# Mutating a two-helix minibinder against a DUF2461 protein

The target is a DUF2461 domain-containing protein from Alphaproteobacteria: MSDGFDSMVARARTFLAELAQNNDRVWFDAHKQVFKAEIEDPAKLLTELFAEDLSRLTGAAHEGKMGRIYRDVRFSKDKSPYNTYLHCYWRGGGHPAQGWLLNIRTEGVELMTGLHALDADGVRQYRAAVDSDGDALVEAMDVAEAAGADLMSFGDEVLKRVPKPFEADHRHADLLKRKQIIMGRRLTEADMADGLIAAMTAAAHNLVPFWRWCSEAMRPDA

The starting design is a 66-residue minibinder: DFLKSFKSLLSLARSVAEKIFSLMKEAENSDGDDSEELLKRVKRLFKVLLKFLKKFLKNFLEFFFK

Predicted complex (target, then binder):
């Protein structure tokens, strides 16, 4: 049963495909009211609703925000002024690198969570948590993977060698080589058959153990 | 088409209203701090719903009176 947000996503994917073929200010300005009324405003509403669901699922208050459609092209060879994706993101774990992301692209829809853009101190803290509690991380990842989530790769460098001070034969060597850790669940049309929020909530439910591990790992006293 | 957009917007409003109702029922069956927290969520969602309905009515009136 549709909740109206699955229809909004379908409209957004069509709009993004057209935008990709007409990525200029003249075209976007001519279609801006449709974008606001049928995509942007419903997506902001979705973001508010799902913040409440994430708060209930995790026990931590969450706030969400819709990403901007405008690209920063100052240092890019590609001067296209608009993103050809939509992001909705949520924070609730306390650490700036931790969050949830809904990524809407022409190719599909994915809900993700984890630790992204850790600074040097954050990477050290993550690795300390892997060293002391890595078996629990693997268990949380197994729960997510059994439900159809995947460990993501974004072209971020994974070290070739286990970083100091950890030993090369560390039982969690592969996790220590990472500078970020993100799991994602693609939402198929079958997943969204009963509406987008239900699909997102089911995906999030199975990602909560992983989210919680990340939250505990990044606490200031950890 | 406006009629398709109108139907989709009504579905969105219905989804928010159903969530609000569900939270109000849960708050009624809860006690103390749990009930207060649920009612804070209801208040926030109700503000979101009103903001959405205001934009919806503006678009609807503009369609019929342009």
């Amino acid at each position: 049963m549709s909740d109206g947000f699955d229809s909004m996503v379908a409209r957004a994917r069509t709009f993004l495909a057209e935008l990709a073929q007409n990525n200029d200010r003249v075209w976007f300005d001519a279609h801006k009211q449709v974008f606001k009324a049928e995509i942007e405003d419903p997506a902001k509403l979705l973001t508010e609703l799902f913040a409440e669901d994430l708060s209930r699922l995790t026990g931590a208050a969450h706030e969400g925000k819709m990403g901007r459609i405008y690209r920063d092209v100052r240092f890019s060879k590609d001067k296209s002024p608009y993103n050809t994706y939509l992001h909705c993101y949520w924070r609730g774990g306390g650490h700036p690198a931790q969050g949830w992301l809904l990524n809407i692209r022409t190719e599909g829809v994915e809900l993700m969570t984890g630790l992204h853009a850790l600074d040097a101190d954050g990477v050290r803290q993550y690795r300390a948590a892997v060293d002391s509690d890595g078996d629990a991380l693997v268990e949380a990842m197994d729960v997510a993977e059994a439900a159809g989530a995947d460990l993501m790769s974004f072209g971020d460098e994974v070290l070739k060698r286990v970083p100091k001070p950890f030993e090369a034969d560390h039982r969690h060597a592969d996790l220590l080589k990472r500078k970020q850790i993100i799991m994602g669940r693609r939402l198929t049309e079958a997943d969204m058959a009963d509406g987008l929020i239900a699909a997102m909530t089911a995906a999030a439910h199975n990602l909560v153990p992983f989210w919680r591990w990340c939250s505990e790992a990044m606490r200031p006293d950890a | 088409d406006f009629l398709k957009s109108f139907k989709s917007l009504l579905s969105l409003a219905r989804s928010v209203a159903e969530k609000i109702f569900s939270l109000m029922k849960e708050a009624e069956n809860s006690d103390g701090d749990d009930s207060e927290e649920l009612l804070k969520r209801v208040k926030r969602l109700f503000k979101v719903l009103l903001k959405f309905l205001k934009k919806f009515l503006k678009n609807f009136l503009e369609f019929f009176f342009k």

The site is mostly helical. It includes the target's N-terminal stretch from Asp3 to Arg11, a run from Ala37 to Arg56, and Ile197. Its hydrophobic residues, such as Phe5, Met8, Pro42, Leu45 and Leu49, share the surface with many acidic ones.

Every structure here is a prediction, and every effect on binding is computed from the modelled interface, not measured. Each variant is built on the running best and compared with it. At first that is the starting design, which has no reliable placement on the target.

## 1. Phe52Ala

Phe52Ala, in the binder's second helix, is inferior by the score. Alanine cuts a large aromatic side chain down to a methyl group. Neither version docks convincingly, so the drop cannot be traced to a particular contact.

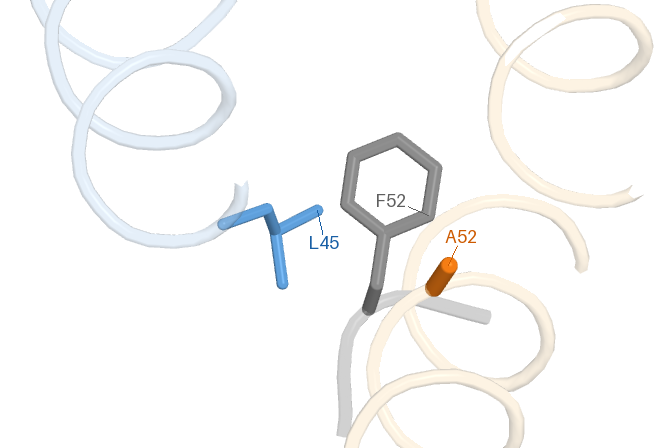
Phe52Ala with target Leu45, showing the old side chain in gray, the new one in orange and the target in blue. In every panel, a dashed line is a polar contact in that particular model; the discussion ignores those that don't recur across predictions.

## 2. Val16Trp and Val48Tyr

Together, Val16Trp in the first helix and Val48Tyr in the second are predicted to destabilize the complex. Both put bulky rings in place of a compact valine. Crowding is conceivable, but the pose remains uncertain and neither mutation can be singled out.

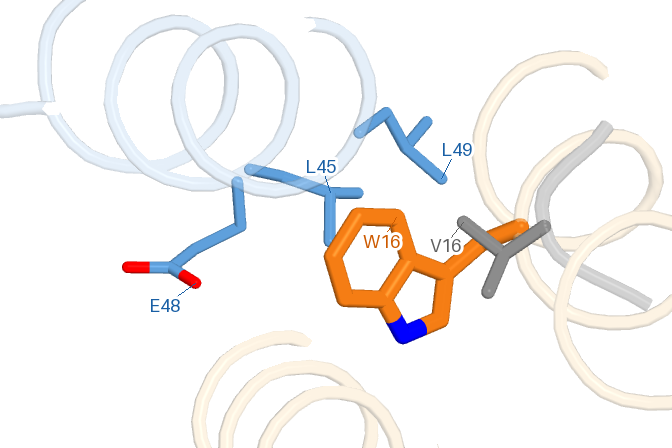
Val16Trp with target Leu45, Glu48 and Leu49.

## 3. Leu12Glu and Arg41Lys

This variant pairs Leu12Glu in the first helix with Arg41Lys in the second, and it scores as inferior. Glutamate turns a hydrophobic position acidic, while lysine preserves a positive charge. The first is the larger chemical change, though there are no dependable contacts to show that it is responsible.

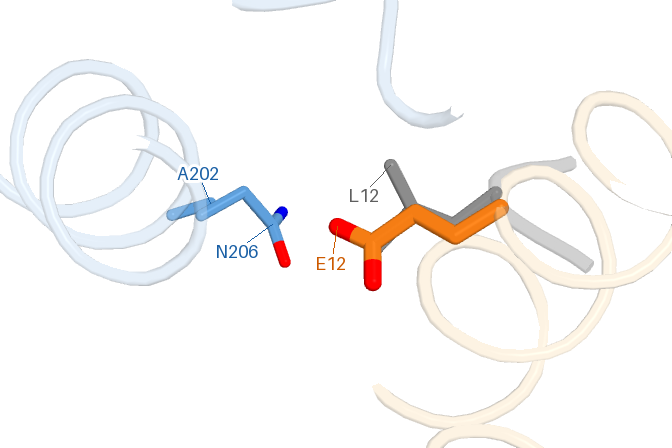
Leu12Glu with target Ala202 and Asn206, with the old binder overlaid on the new pose.

## 4. Val16Ile

Val16Ile is predicted to destabilize the complex. Isoleucine keeps valine's branching and adds just one carbon to the first helix. With the binder still unplaced, the cost of so modest a change goes unexplained.

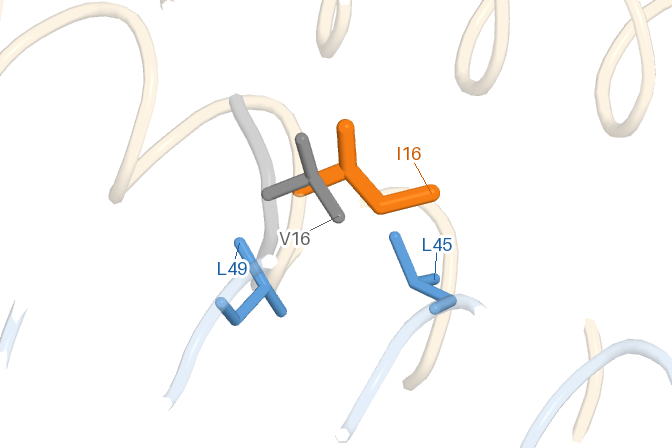
Val16Ile with target Leu45 and Leu49.

## 5. Arg14Trp and Phe52Ile

Combining Arg14Trp with Phe52Ile gives an inferior score. The first helix trades a charge for a ring, and the second trades a ring for a branched chain. No trustworthy pose emerges, and the two effects cannot be separated.

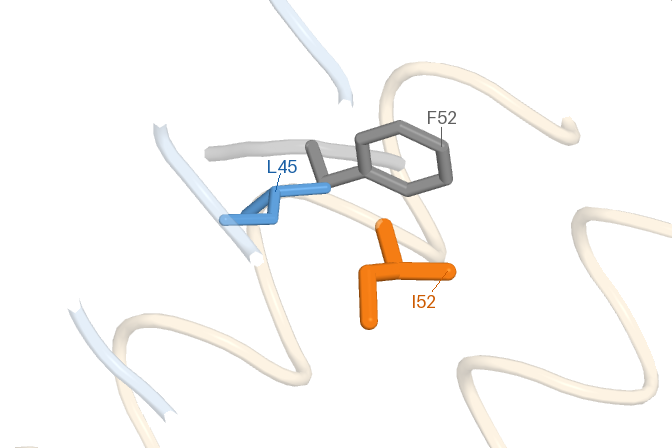
Phe52Ile with target Leu45.

## 6. Arg44Lys

Arg44Lys leaves the score essentially unchanged. Both side chains are long and positive, so this second-helix position keeps its character. The binding mode stays unresolved, and the starting design remains the running best.

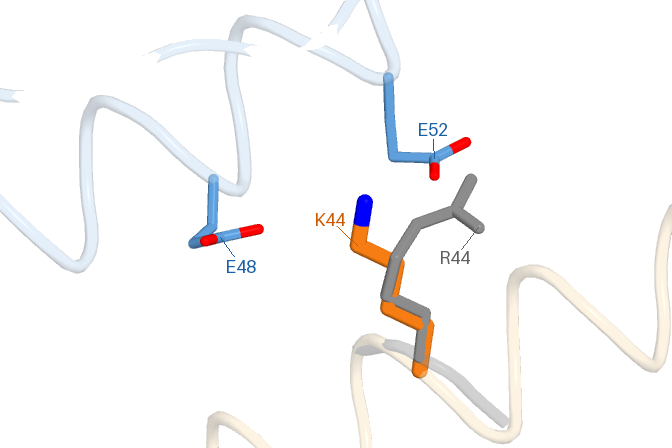
Arg44Lys with target Glu48 and Glu52.

## 7. Leu12Arg and Glu26Lys

With Leu12Arg and Glu26Lys, both in the first helix, the complex is predicted to be less stable. Extra positive charge might seem a natural match for an acidic site, yet it produces no credible pose. Both charged replacements for binder Leu12 have now fared poorly, although each came with a second mutation.

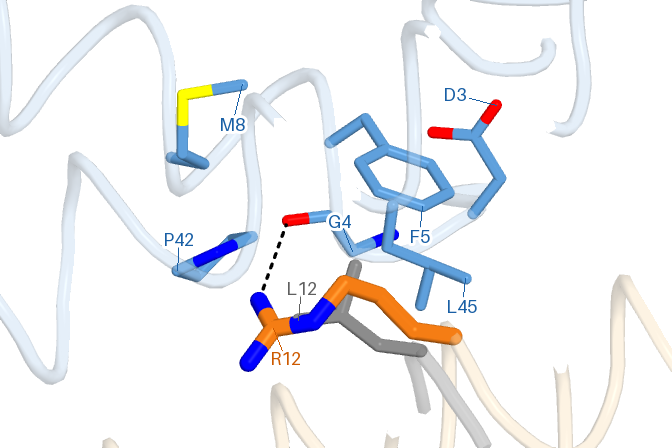
Leu12Arg with target Asp3, Gly4, Phe5, Met8, Pro42 and Leu45.

## 8. Glu26Tyr and Leu45Met

The binder mutations Glu26Tyr and Leu45Met make no appreciable difference to the score. One replaces an acid with a ring in the first helix, and the other makes a hydrophobic side chain in the second more flexible. Docking is still uncertain, and the pair is not kept.

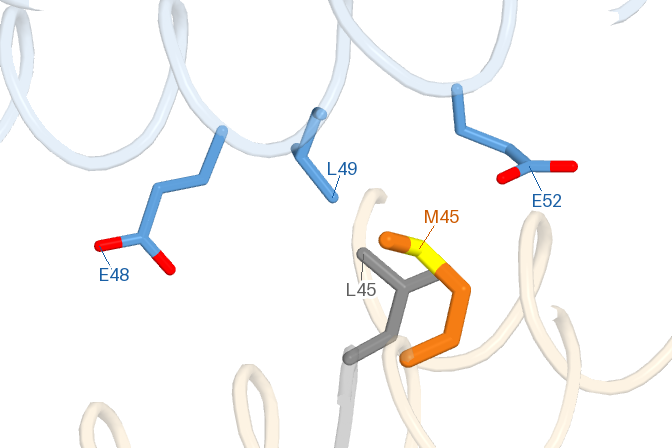
Binder Leu45Met with target Glu48, Leu49 and Glu52.

## 9. Lys19Glu

Lys19Glu, a charge reversal in the first helix, is inferior by the score. Repulsion from the acidic site is a reasonable guess, but neither model is firm enough to confirm it.

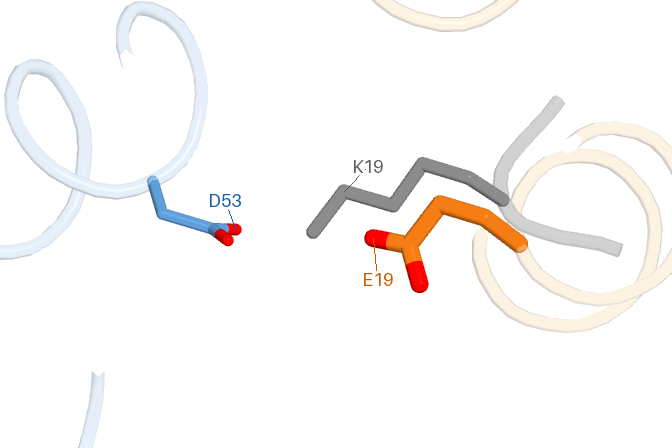
Lys19Glu with target Asp53.

## 10. Leu12Ile and Phe63Ile

Leu12Ile and Phe63Ile together are predicted to stabilize the complex. The binder, previously unplaced, now adopts a credible pose in which Ile12 sits against target Gly4, Phe5 and Pro42. A branched hydrocarbon plausibly suits this nonpolar patch, where glycine leaves room for a close approach.

Ile63, near the end of the second helix, has no consistent contact with the target. It could still act through the binder's fold, so neither mutation gets sole credit. Both are carried into the new running best.

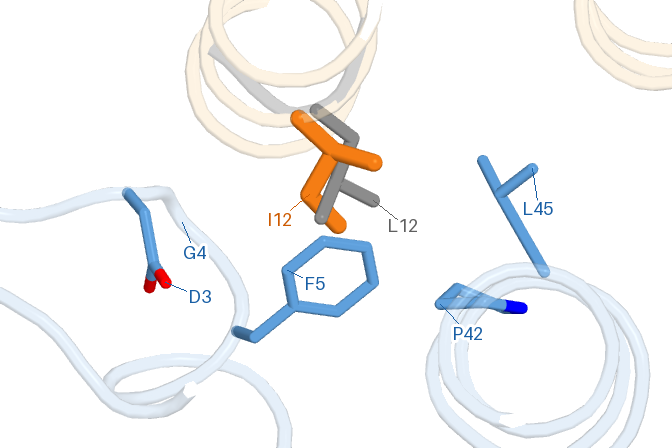
Leu12Ile with target Asp3, Gly4, Phe5, Pro42 and Leu45.

## 11. Phe52Leu

Phe52Leu is far inferior by the score. In the running best, binder Phe52 rests on target Pro42 and Leu45, and with leucine the whole pose becomes unreliable again. The broad ring probably covers this patch in a way that smaller aliphatic side chains cannot, which also fits the earlier alanine and isoleucine variants. Phe52 stays.

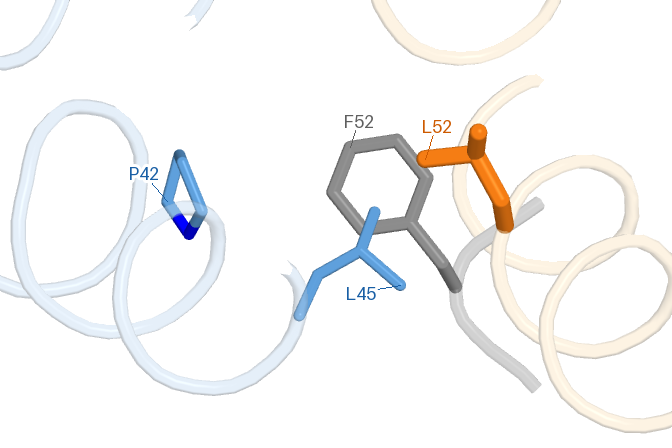
Phe52Leu with target Pro42 and Leu45.

## 12. Ser8Phe

Ser8Phe is predicted to stabilize the complex by a large margin. The first-helix serine only grazes target Gly4 and Ser7, whereas phenylalanine nestles against Ser7, Met8, Arg11 and Glu38. The ring likely fills unused space, meeting methionine and the hydrocarbon stems of the charged residues.

Contacts shift elsewhere too. Binder Lys19, Leu23 and Leu45 pick up packing against target Leu49, Glu52 and Glu48, respectively. Binder Arg41 stops packing against target Arg56, and binder Arg44 loses its salt bridge to target Glu52. Phe8 joins the running best.

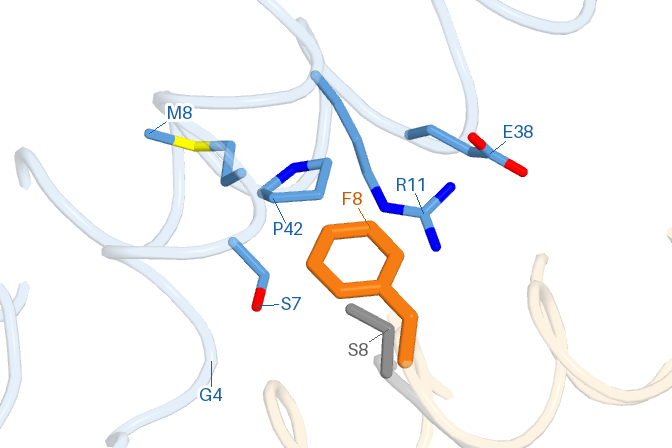
Ser8Phe with target Gly4, Ser7, Met8, Arg11, Glu38 and Pro42.

## 13. Ser15Tyr

Ser15Tyr yields an inferior score. Serine, in the first helix, touches target Asp3 and hydrogen-bonds to its backbone. Tyrosine still touches Asp3 and reaches Leu49 and Ile197 as well, but the hydrogen bond is gone. The added packing apparently does not make up for a small, well-placed hydroxyl, so Ser15 is retained.

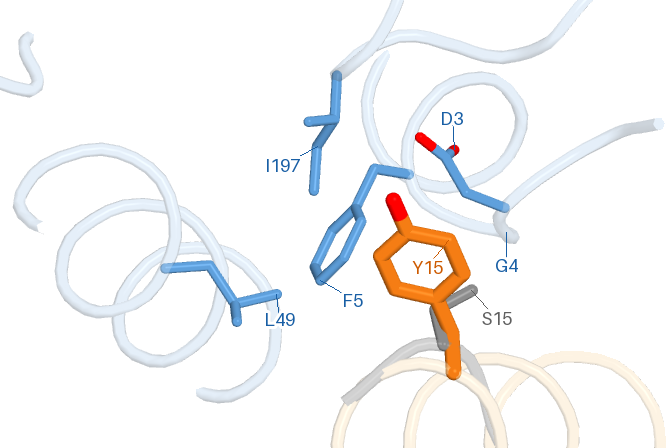
Ser15Tyr with target Asp3, Gly4, Phe5, Leu49 and Ile197.

## 14. Asn59Gln

Asn59Gln is roughly neutral by the score. The asparagine, late in the second helix, makes no lasting contact, and the longer glutamine merely brushes target Gln33 and Ala37. This position seems too peripheral for one extra carbon to matter, and the running best is unchanged.

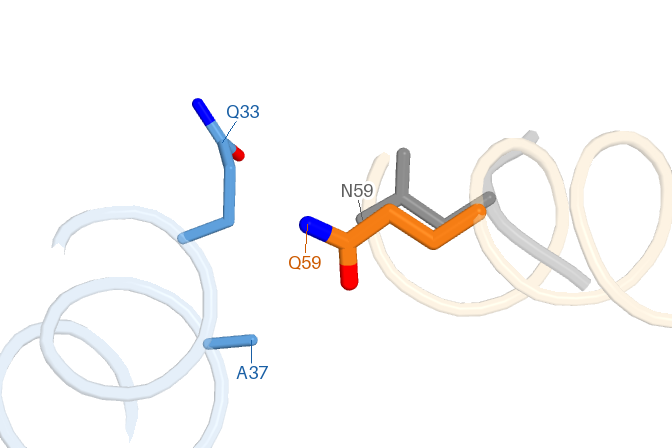
Asn59Gln with target Gln33 and Ala37.

## 15. Leu45Glu

Leu45Glu, in the binder's second helix, is superior by the score. Leucine lies against target Glu48 and Leu49, while glutamate lies against Leu49 and Glu52. An acid beside another acid is an unexpected gain, and the local contacts do not explain it.

A small repositioning of the binder may contribute. Binder Leu9 gains contact with target Ala37, binder Val16 moves from target Leu45 to Phe5, and binder Lys19 moves from target Leu49 to Ile197. Binder Leu23 no longer touches target Glu52. Glu45 is carried forward.

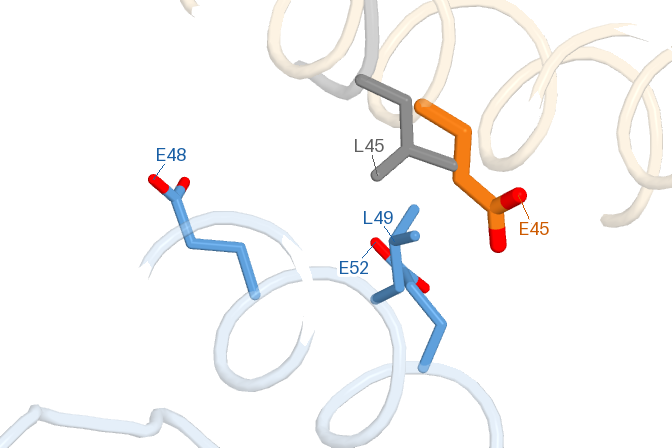
Binder Leu45Glu with target Glu48, Leu49 and Glu52.

## 16. Val48Leu

With Val48Leu, predicted stability stays about level. The second-helix valine packs against target Leu45 and Glu48, while leucine keeps only Glu48. Binder Lys51 also loses its salt bridge to Glu48. These losses barely register, but the larger side chain offers no advantage and Val48 stays.

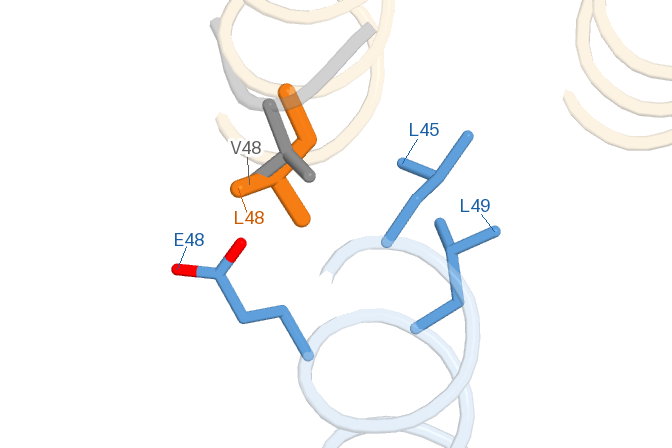
Val48Leu with target Leu45, Glu48 and Leu49.

## The resulting design

The best design overall comes from variant 15: DFLKSFKFLLSIARSVAEKIFSLMKEAENSDGDDSEELLKRVKREFKVLLKFLKKFLKNFLEIFFK

It carries Ser8Phe, Leu12Ile, Leu45Glu and Phe63Ile. It is far superior to the starting design by the score, and its interface is predicted with confidence.

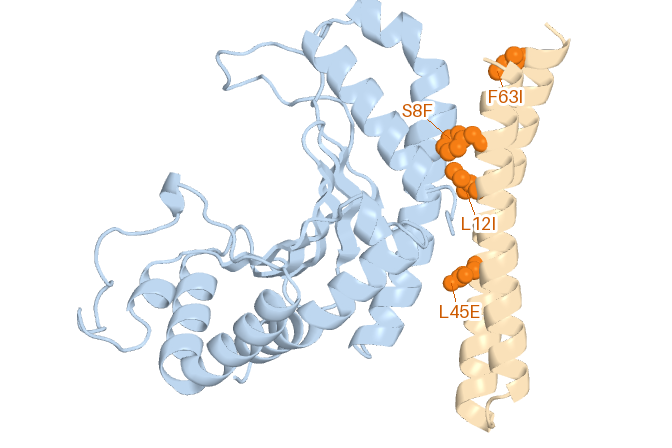
The final complex, with the target in pale blue, the binder in pale orange and the side chains that differ from the start as orange spheres.

## What this target wants

The predictions favor a hydrophobic center supplied by both binder helices. Position 8 does well with an aromatic ring against target Met8 and Arg11, and position 52 needs its phenylalanine over target Pro42 and Leu45. Between them, isoleucine at 12 fits target Gly4, Phe5 and Pro42, though it is only tested alongside Ile63. Valines at binder positions 16 and 48 complete the packing, and enlarging them brings no gain.

Around this center, the models favor polar partners. Binder Ser5 hydrogen-bonds to target Glu38, and binder Ser15 to the backbone of target Asp3. Binder Lys19 and Arg41 form salt bridges with target Asp53, although Arg41 also sits near the like-charged Arg56. Binder Arg44, Lys51 and Lys55 pair with target Glu52, Glu48 and Asp41, and binder Glu26 with target Arg56. Many of these pairings are untested individually, and the preference for glutamate at binder position 45 shows that charge matching is not the whole story.

The clearest things to avoid, by these predictions, are shrinking binder Phe52 and trading the hydrogen bond of Ser15 for bulk. Charges at position 12 and an acid at 19 also look unfavorable, though that evidence comes from variants without a reliable pose.